# Fitting a minibinder to the strands and loops of a cupin

How can one small protein cover a nonpolar patch while satisfying the charged side chains and exposed backbone around it? That is the problem posed by this site on a cupin type-2 domain-containing protein.

Target: MEISPNGSRASSIGPAENFTGHARRDPLFTAPAPSRMMGGSVTFDAGARTVWHTHPVGQMLVITSGAGRVGSWGGPVRDVGPGDVVWFAPGEKHWHGAAPDVGMSHIAIVEAEDGVSSDWLEPVTEAQYIGEAWS

Starting binder, a helical design of 89 residues: GSSGSGNSPEGRAIQRELDNLLNQFAAAGDFGKEAEAERAAEALIRHVLKHGGRPREKAERTLEMALRNKRVDYPDVVRRALRIIKASR

The predicted pose of the binder on its target:
């Protein structure tokens, strides 16, 4: 059994290459082999979001505070709130972030495949981000 | 060079530790600071330089795949690690 005390893990800021706006990342865990699970908490300022990206084995989000938005390529933007669980399938091109006027935090859980857990792509445009429920 | 022990208990332990180091490297890229990615890369480099062989091949393949992304959180860390590992052949 390992306990990682709160406050023992350094935060980072999501790099501008892979985030629009400000996002703080707080590592939570990296499981030892044979597990490939890893996770972190991400806190987005209002209007902030990831770029488009994929995960080879999928990604789970657990929304913990605020108001969030998520989208998959070719699909509508969806609002999410605390307690919602979002699953993105392996290879699903997607993004996630905060609502325009309220920040958001979520836990993210991913798995590595051959040492790769994420594949970062292009920025989410403003038109894509503010999409309507009918888009 | 190195030969012959990949399927032994020792070889399996070497491969398991490589997998641990690759997990830490991926996690640093997704959630960590650049300094954490640098430390993970240094640990990966040390393991590869010590054992060579299949660990080196897997590490090279993994780092090359990471650089194929249009955007990688810490691309200079990845490029430097890959350069050092390739030079160790």
């Amino acid at each position: 059994m390992e306990i990682s005390p709160n406050g023992s893990r350094a935060s980072s800021i999501g790099p501008a290459e892979n985030f629009t706006g400000h996002a703080r990342r707080d590592p939570l865990f990296t499981a030892p082999a044979p597990s490939r699970m890893m996770g972190g908490s991400v806190t987005f300022d209002a209007g902030a979001r990831t770029v488009w990206h994929t995960h080879p084995v999928g990604q789970m989000l657990v929304i913990t505070s605020g108001a969030g938005r998520v989208g998959s390529w070719g699909g509508p933007v969806r609002d999410v709130g605390p307690g919602d669980v979002v699953w993105f399938a392996p290879g699903e091109k997607h993004w996630h972030g905060a609502a325009p006027d309220v920040g958001m935090s979520h836990i993210a859980i991913v798995e590595a495949e051959d040492g790769v857990s994420s594949d970062w792509l292009e920025p989410v445009t403003e038109a894509q981000y503010i999409g309507e429920a009918w888009s | 060079g190195s030969s012959g022990s990949g399927n032994s208990p020792e070889g399996r332990a070497i491969q398991r530790e490589l997998d641990n180091l690759l997990n830490q490297f991926a996690a640093a890229g997704d959630f960590g600071k650049e300094a954490e990615a640098e430390r993970a890369a240094e640990a990966l480099i040390r393991h590869v330089l010590k054992h060579g062989g299949r660990p080196r091949e897997k590490a090279e393949r993994t780092l090359e795949m990471a650089l194929r992304n249009k955007r990688v959180d810490y691309p200079d860390v990845v490029r430097r690690a890959l350069r050092i590992i390739k030079a160790s052949r």

Each step mutates the template, meaning the best design so far, and is compared with it. All structures and binding outcomes here are computed, not measured. Residues belong to the binder unless marked as the target's.

## Step 1: M65→R

True or false: M65→R costs the binder some binding?

Prediction: False, it gains binding. In helix 3, methionine only grazes target V116. Arginine rests against it and adds a salt bridge and backbone hydrogen bond to target E113, which probably explains the gain. This becomes the template.

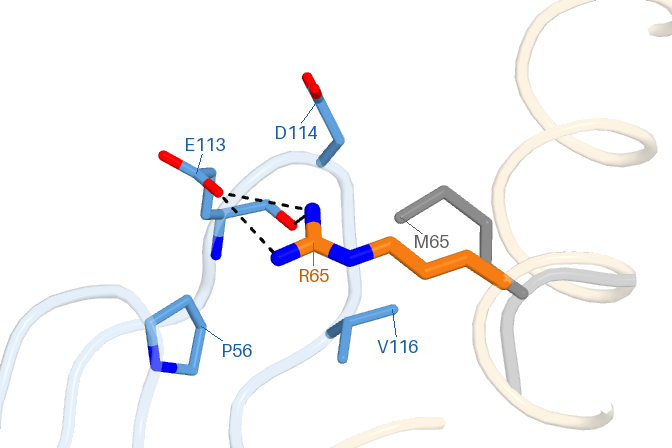
M65→R near target E113, D114 and V116, with the old side chain gray, the new one orange and target residues blue. Here and below, any dashes link polar atoms that lie close in one sampled model; the discussion ignores those that don't recur across predictions.

## Step 2: F31→D

If we make F31→D, do we lose affinity?

Prediction: Yes, it falls sharply. At the end of helix 1, phenylalanine lies against target P27, G39, G40 and A108. Aspartate trades that packing for a salt bridge with target R25, apparently poor compensation for uncovering a nonpolar patch. F31 stays.

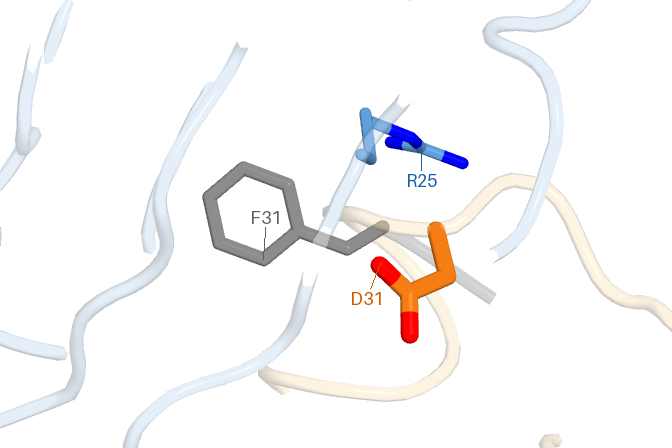
F31→D beside target R25, with the old binder overlaid on the new pose.

## Step 3: N23→Q

Following N23→Q, how does the binder compare with the template?

Prediction: It binds worse. Both amides hydrogen-bond from helix 1 to the backbone of target A31 and S35, so the contacts leave the loss unexplained. The longer glutamine may fit less comfortably.

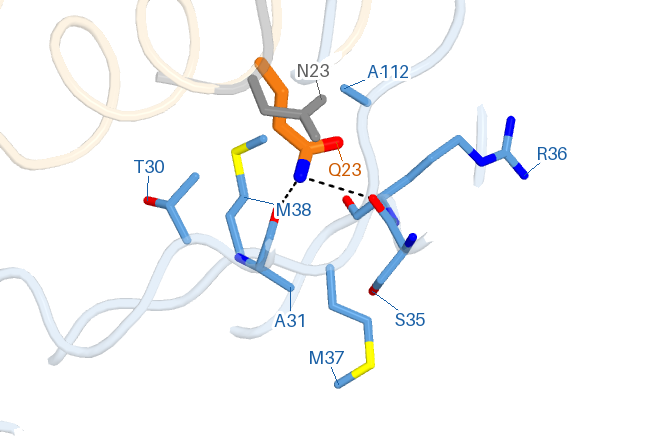
N23→Q near target A31, S35 and R36.

## Step 4: N20→R and D30→N

Are N20→R and D30→N together enhancing, neutral or detrimental for affinity?

Prediction: Strongly detrimental. N30 preserves the hydrogen bonds to target R25, S117 and S118, but R20 loses the one to the backbone of target A33, and nearby N23 loses its bonds too. That hints at position 20, though neither mutation is tested alone.

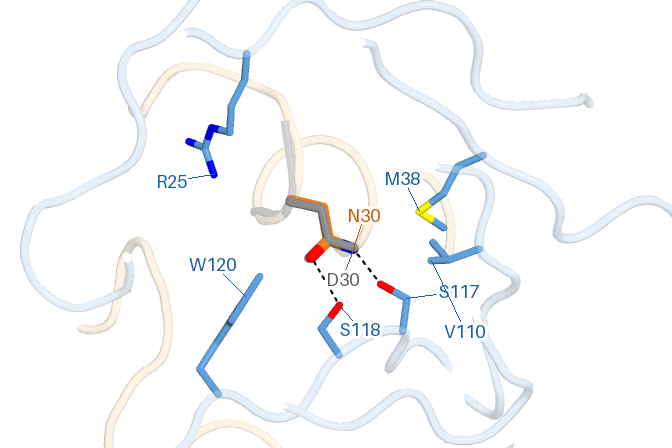
D30→N near target R25, S117 and S118.

## Step 5: L22→R

True or false: L22→R weakens binding?

Prediction: False, binding improves. Leucine in helix 1 hardly reaches target G115. Arginine lies along target D114 and G115, pairing with the aspartate's charge and hydrogen-bonding to its backbone. A long, positive side chain seems to suit this acidic loop, and R22 joins the template.

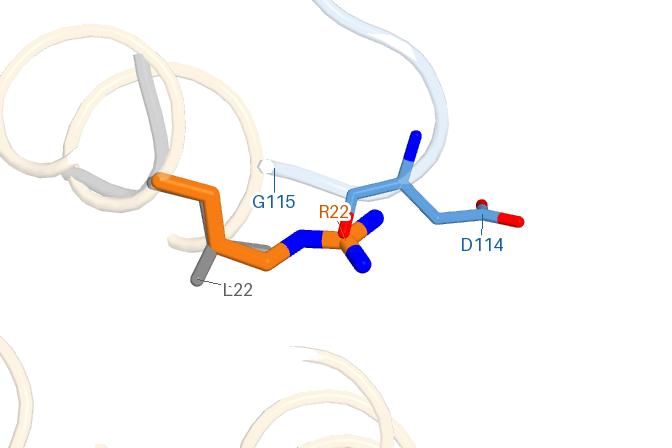
L22→R beside target D114 and G115.

## Step 6: N23→M and A26→M

If we make N23→M and A26→M, do we lose affinity?

Prediction: Yes, a great deal. M26 reaches beyond target M38 to A112, G115 and V116, while M23 exchanges its hydrogen bonds for packing against target T30, R36 and M38. Lost bonds, crowding or both could be responsible.

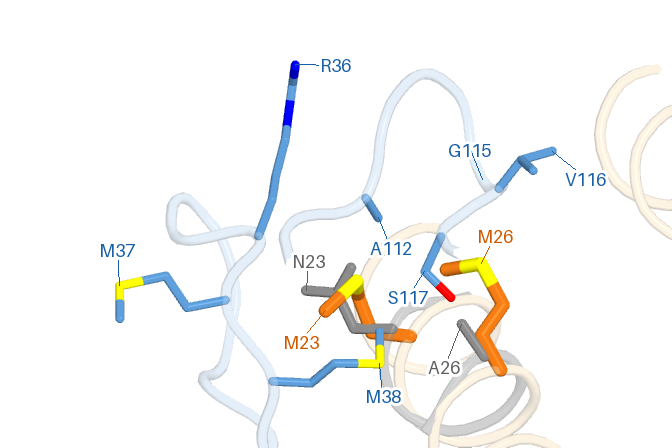
N23→M and A26→M near target R36, M38, A112 and V116.

## Step 7: N20→T and K33→S

Following N20→T and K33→S, how does binding compare with the template's?

Prediction: It is better. Threonine keeps the hydrogen bond to target A33 and adds packing against target P32. In the loop, lysine brushes target A10, S11 and S12, and serine only the last. The added packing may help, but credit belongs to the pair, and both are kept.

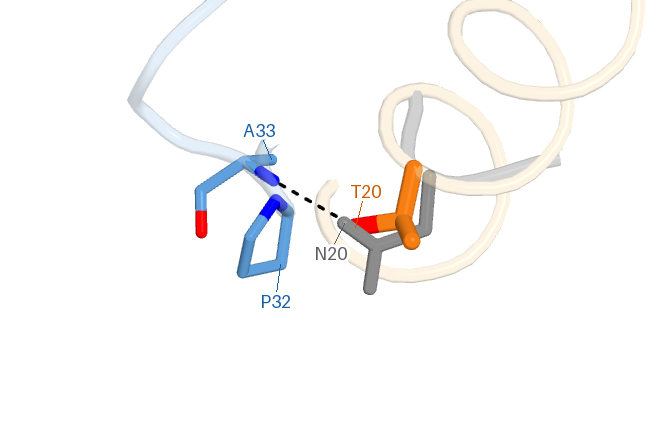
N20→T beside target P32 and A33.

## Step 8: I45→V

Is I45→V enhancing, neutral or detrimental?

Prediction: Strongly detrimental. Neither residue makes lasting contact with the target from helix 2, yet hydrogen bonds from D30 to target R25 and from T62 to target D114 disappear. The smaller side chain may disturb how the binder's helices fit together.

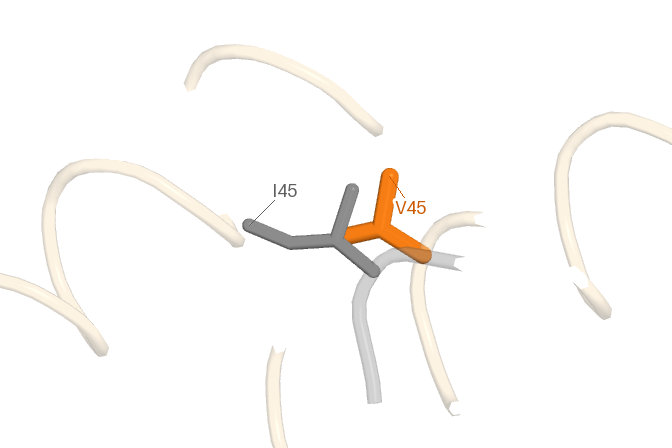
I45→V, with the old binder overlaid on the new pose and no target residue close enough to draw.

## Step 9: Q24→L

True or false: Q24→L sacrifices some binding?

Prediction: False, binding is about the same. Leucine in helix 1 settles against target T30, which glutamine only skims, but the extra contact brings no clear benefit. The template keeps Q24.

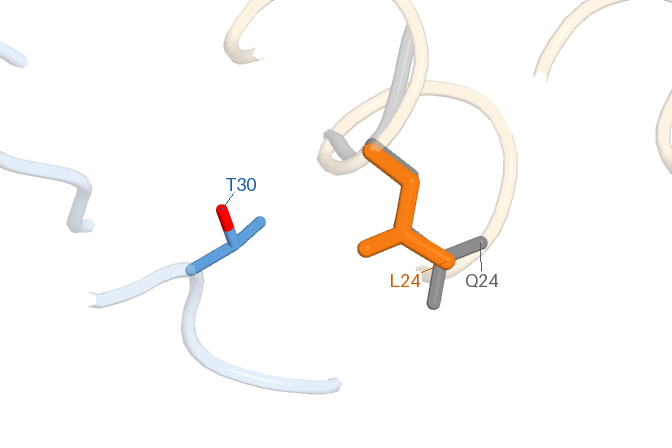
Q24→L beside target T30.

## Step 10: N23→Y and R65→D

If we make N23→Y and R65→D, does affinity drop?

Prediction: Yes, steeply. Tyrosine leans on target R36, A112 and G115 but lacks asparagine's hydrogen bonds. D65 removes salt bridges to target E113 and D119 and puts negative charge near an acidic surface. Either mutation could hurt.

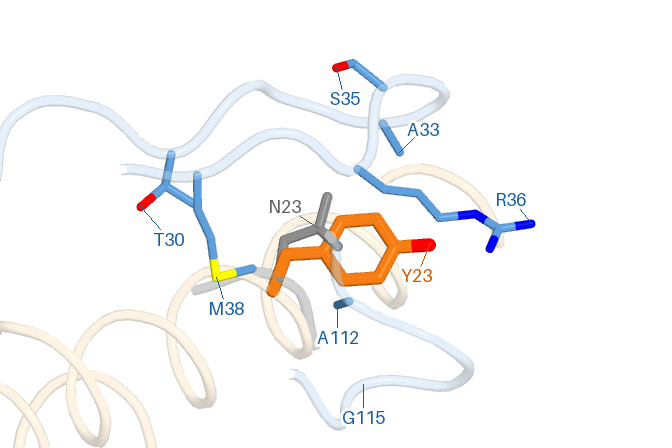
N23→Y near target S35, R36, A112 and G115.

## Step 11: G29→L

Following G29→L, how does the binder fare against the template?

Prediction: It binds better. Both residues meet target R25 through their own backbone, while elsewhere R71 gains a hydrogen bond to target N18. Leucine adds no direct contact, but may steady helix 1 better than flexible glycine. L29 is carried forward.

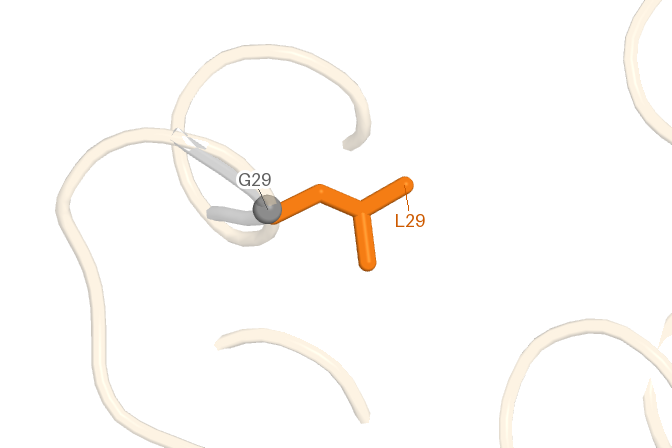
G29→L, with no target residue close enough to draw.

## Step 12: R22→P and F31→V

How should we classify R22→P with F31→V: enhancing, neutral or detrimental?

Prediction: Strongly detrimental. Proline gives up the contacts with target D114 and may distort helix 1. Valine reaches only target P27 and G40, a fraction of the patch phenylalanine covers. N23 also loses its hydrogen bonds, and the blame cannot be divided.

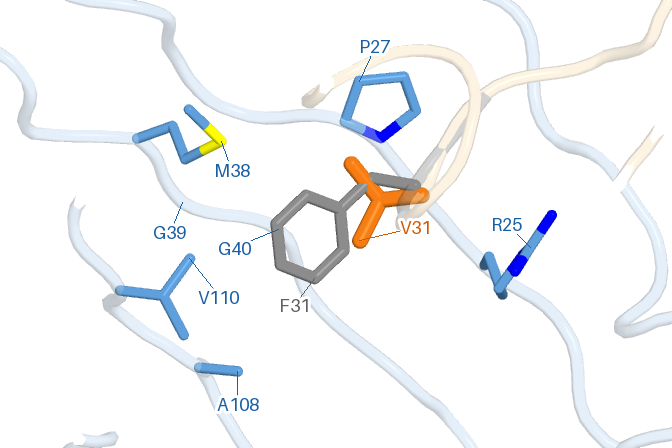
F31→V near target P27, M38, G40 and A108.

## Step 13: R16→H

True or false: R16→H costs some binding?

Prediction: False, binding is comparable. Both helix 1 residues touch target A33, and histidine adds a hydrogen bond to its backbone. Contacts lost elsewhere, with target R25 and W120, may offset this. R16 remains.

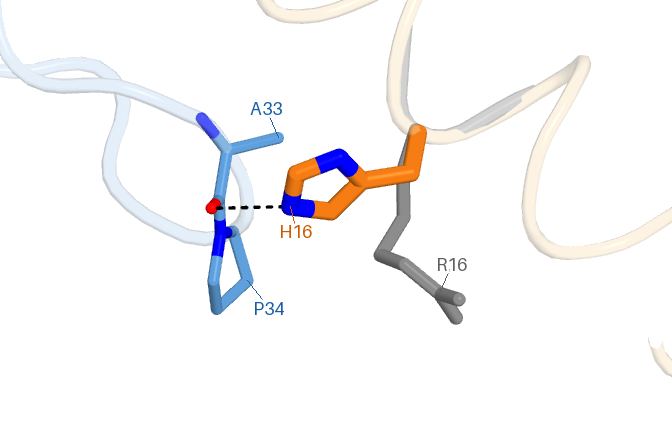
R16→H beside target A33 and P34.

## Step 14: A26→Q and A27→D

If we make A26→Q and A27→D, do we lose affinity?

Prediction: Yes, it falls. The new helix 1 side chains retain the alanines' packing and add hydrogen bonds to target S117 and T30. However, F31 loses touch with target M38 and V110, suggesting that the larger, polar pair unsettles the ring.

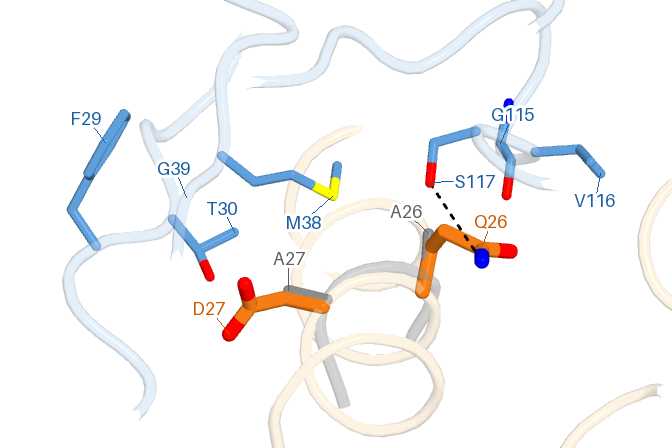
A26→Q and A27→D near target T30, M38, V116 and S117.

## Step 15: F31→R

Following F31→R, how does the binder compare with the template?

Prediction: It binds far worse. Arginine touches target G39 and hydrogen-bonds to the backbone of target A108, but most of the ring's packing is gone. As with aspartate, a charge seems ill suited to this patch.

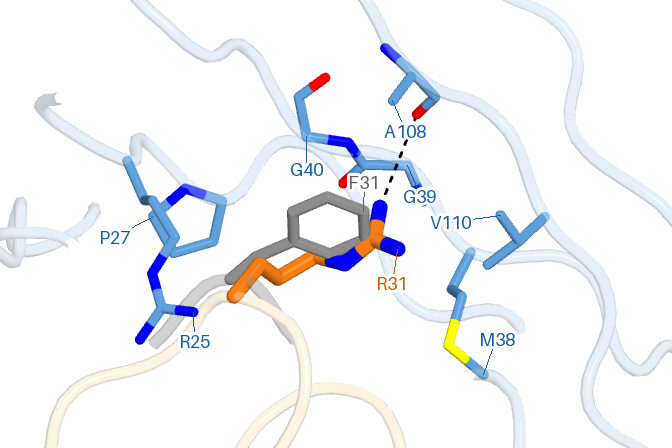
F31→R near target P27, G39 and A108.

## Step 16: N23→M and R71→G

Is N23→M with R71→G enhancing, neutral or detrimental?

Prediction: Detrimental. Methionine again replaces hydrogen bonds with packing. In the loop, G71 keeps a backbone bond to target N18 but loses arginine's contacts with target E17, W120 and L121. Both losses may contribute.

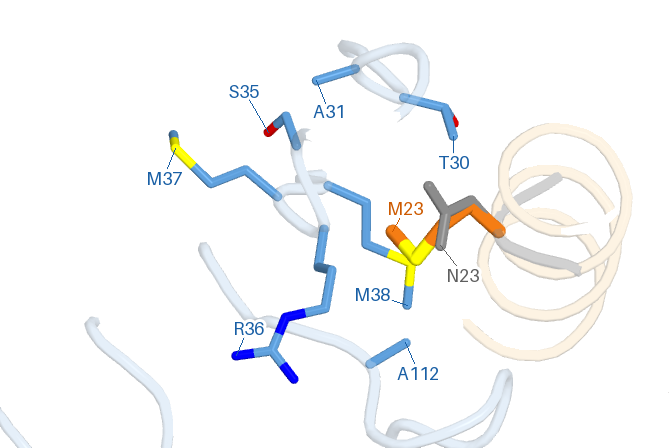
N23→M near target R36, M37, M38 and A112.

## Step 17: A66→L and D73→N

True or false: A66→L with D73→N reduces binding?

Prediction: False, it gains binding. Leucine in helix 3 nestles against target V116, which alanine scarcely reaches. In the loop, N73 keeps the hydrogen bond to target N18 but loses packing with target P15 and the salt bridge to target R25. Leucine's contact may outweigh those losses, though neither mutation is isolated. Both are kept.

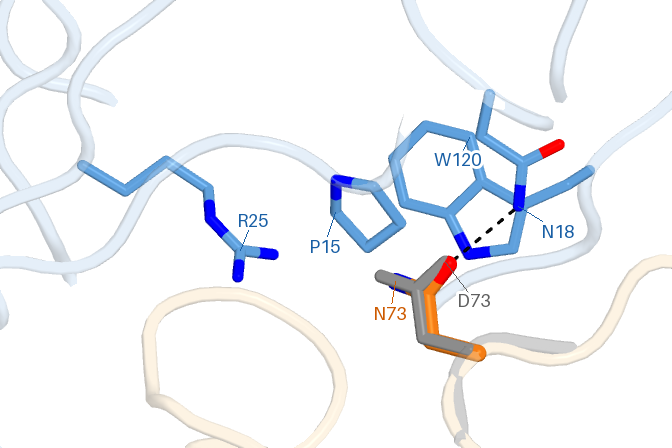
D73→N near target P15, N18 and R25.

## What this target wants

The best design comes from step 17 and is predicted to bind far better than the start. It carries N20→T, L22→R, G29→L, K33→S, M65→R, A66→L and D73→N.

Final binder: GSSGSGNSPEGRAIQRELDTLRNQFAAALDFGSEAEAERAAEALIRHVLKHGGRPREKAERTLERLLRNKRVNYPDVVRRALRIIKASR

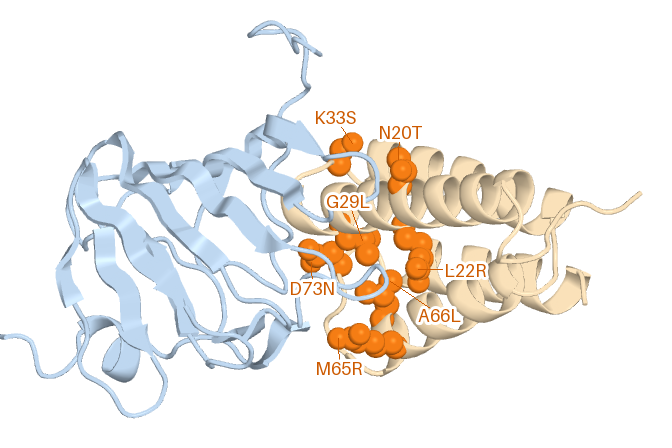
The final complex, with the target pale blue, the binder pale orange and side chains that differ from the start as orange spheres.

The predictions favor phenylalanine at 31, covering the patch around target P27, G40 and A108, and a short amide at 23, bonding to target backbone. They favor arginines at 22 and 65 beside target E113 and D114, and leucine over glycine at 29. D30 and R71 supply further hydrogen bonds in the final model. With evidence only from paired mutations, the predictions also lean toward threonine at 20, alanines at 26 and 27, and leucine at 66.

They disfavor charge at 31, longer side chains at 23 and trimming I45, even though it lies away from the interface. Proline at 22 and an acid at 65 also look risky, though each appears only in a pair. An added contact seems most useful when it leaves the ring's packing and the hydrogen bonds of N23 in place.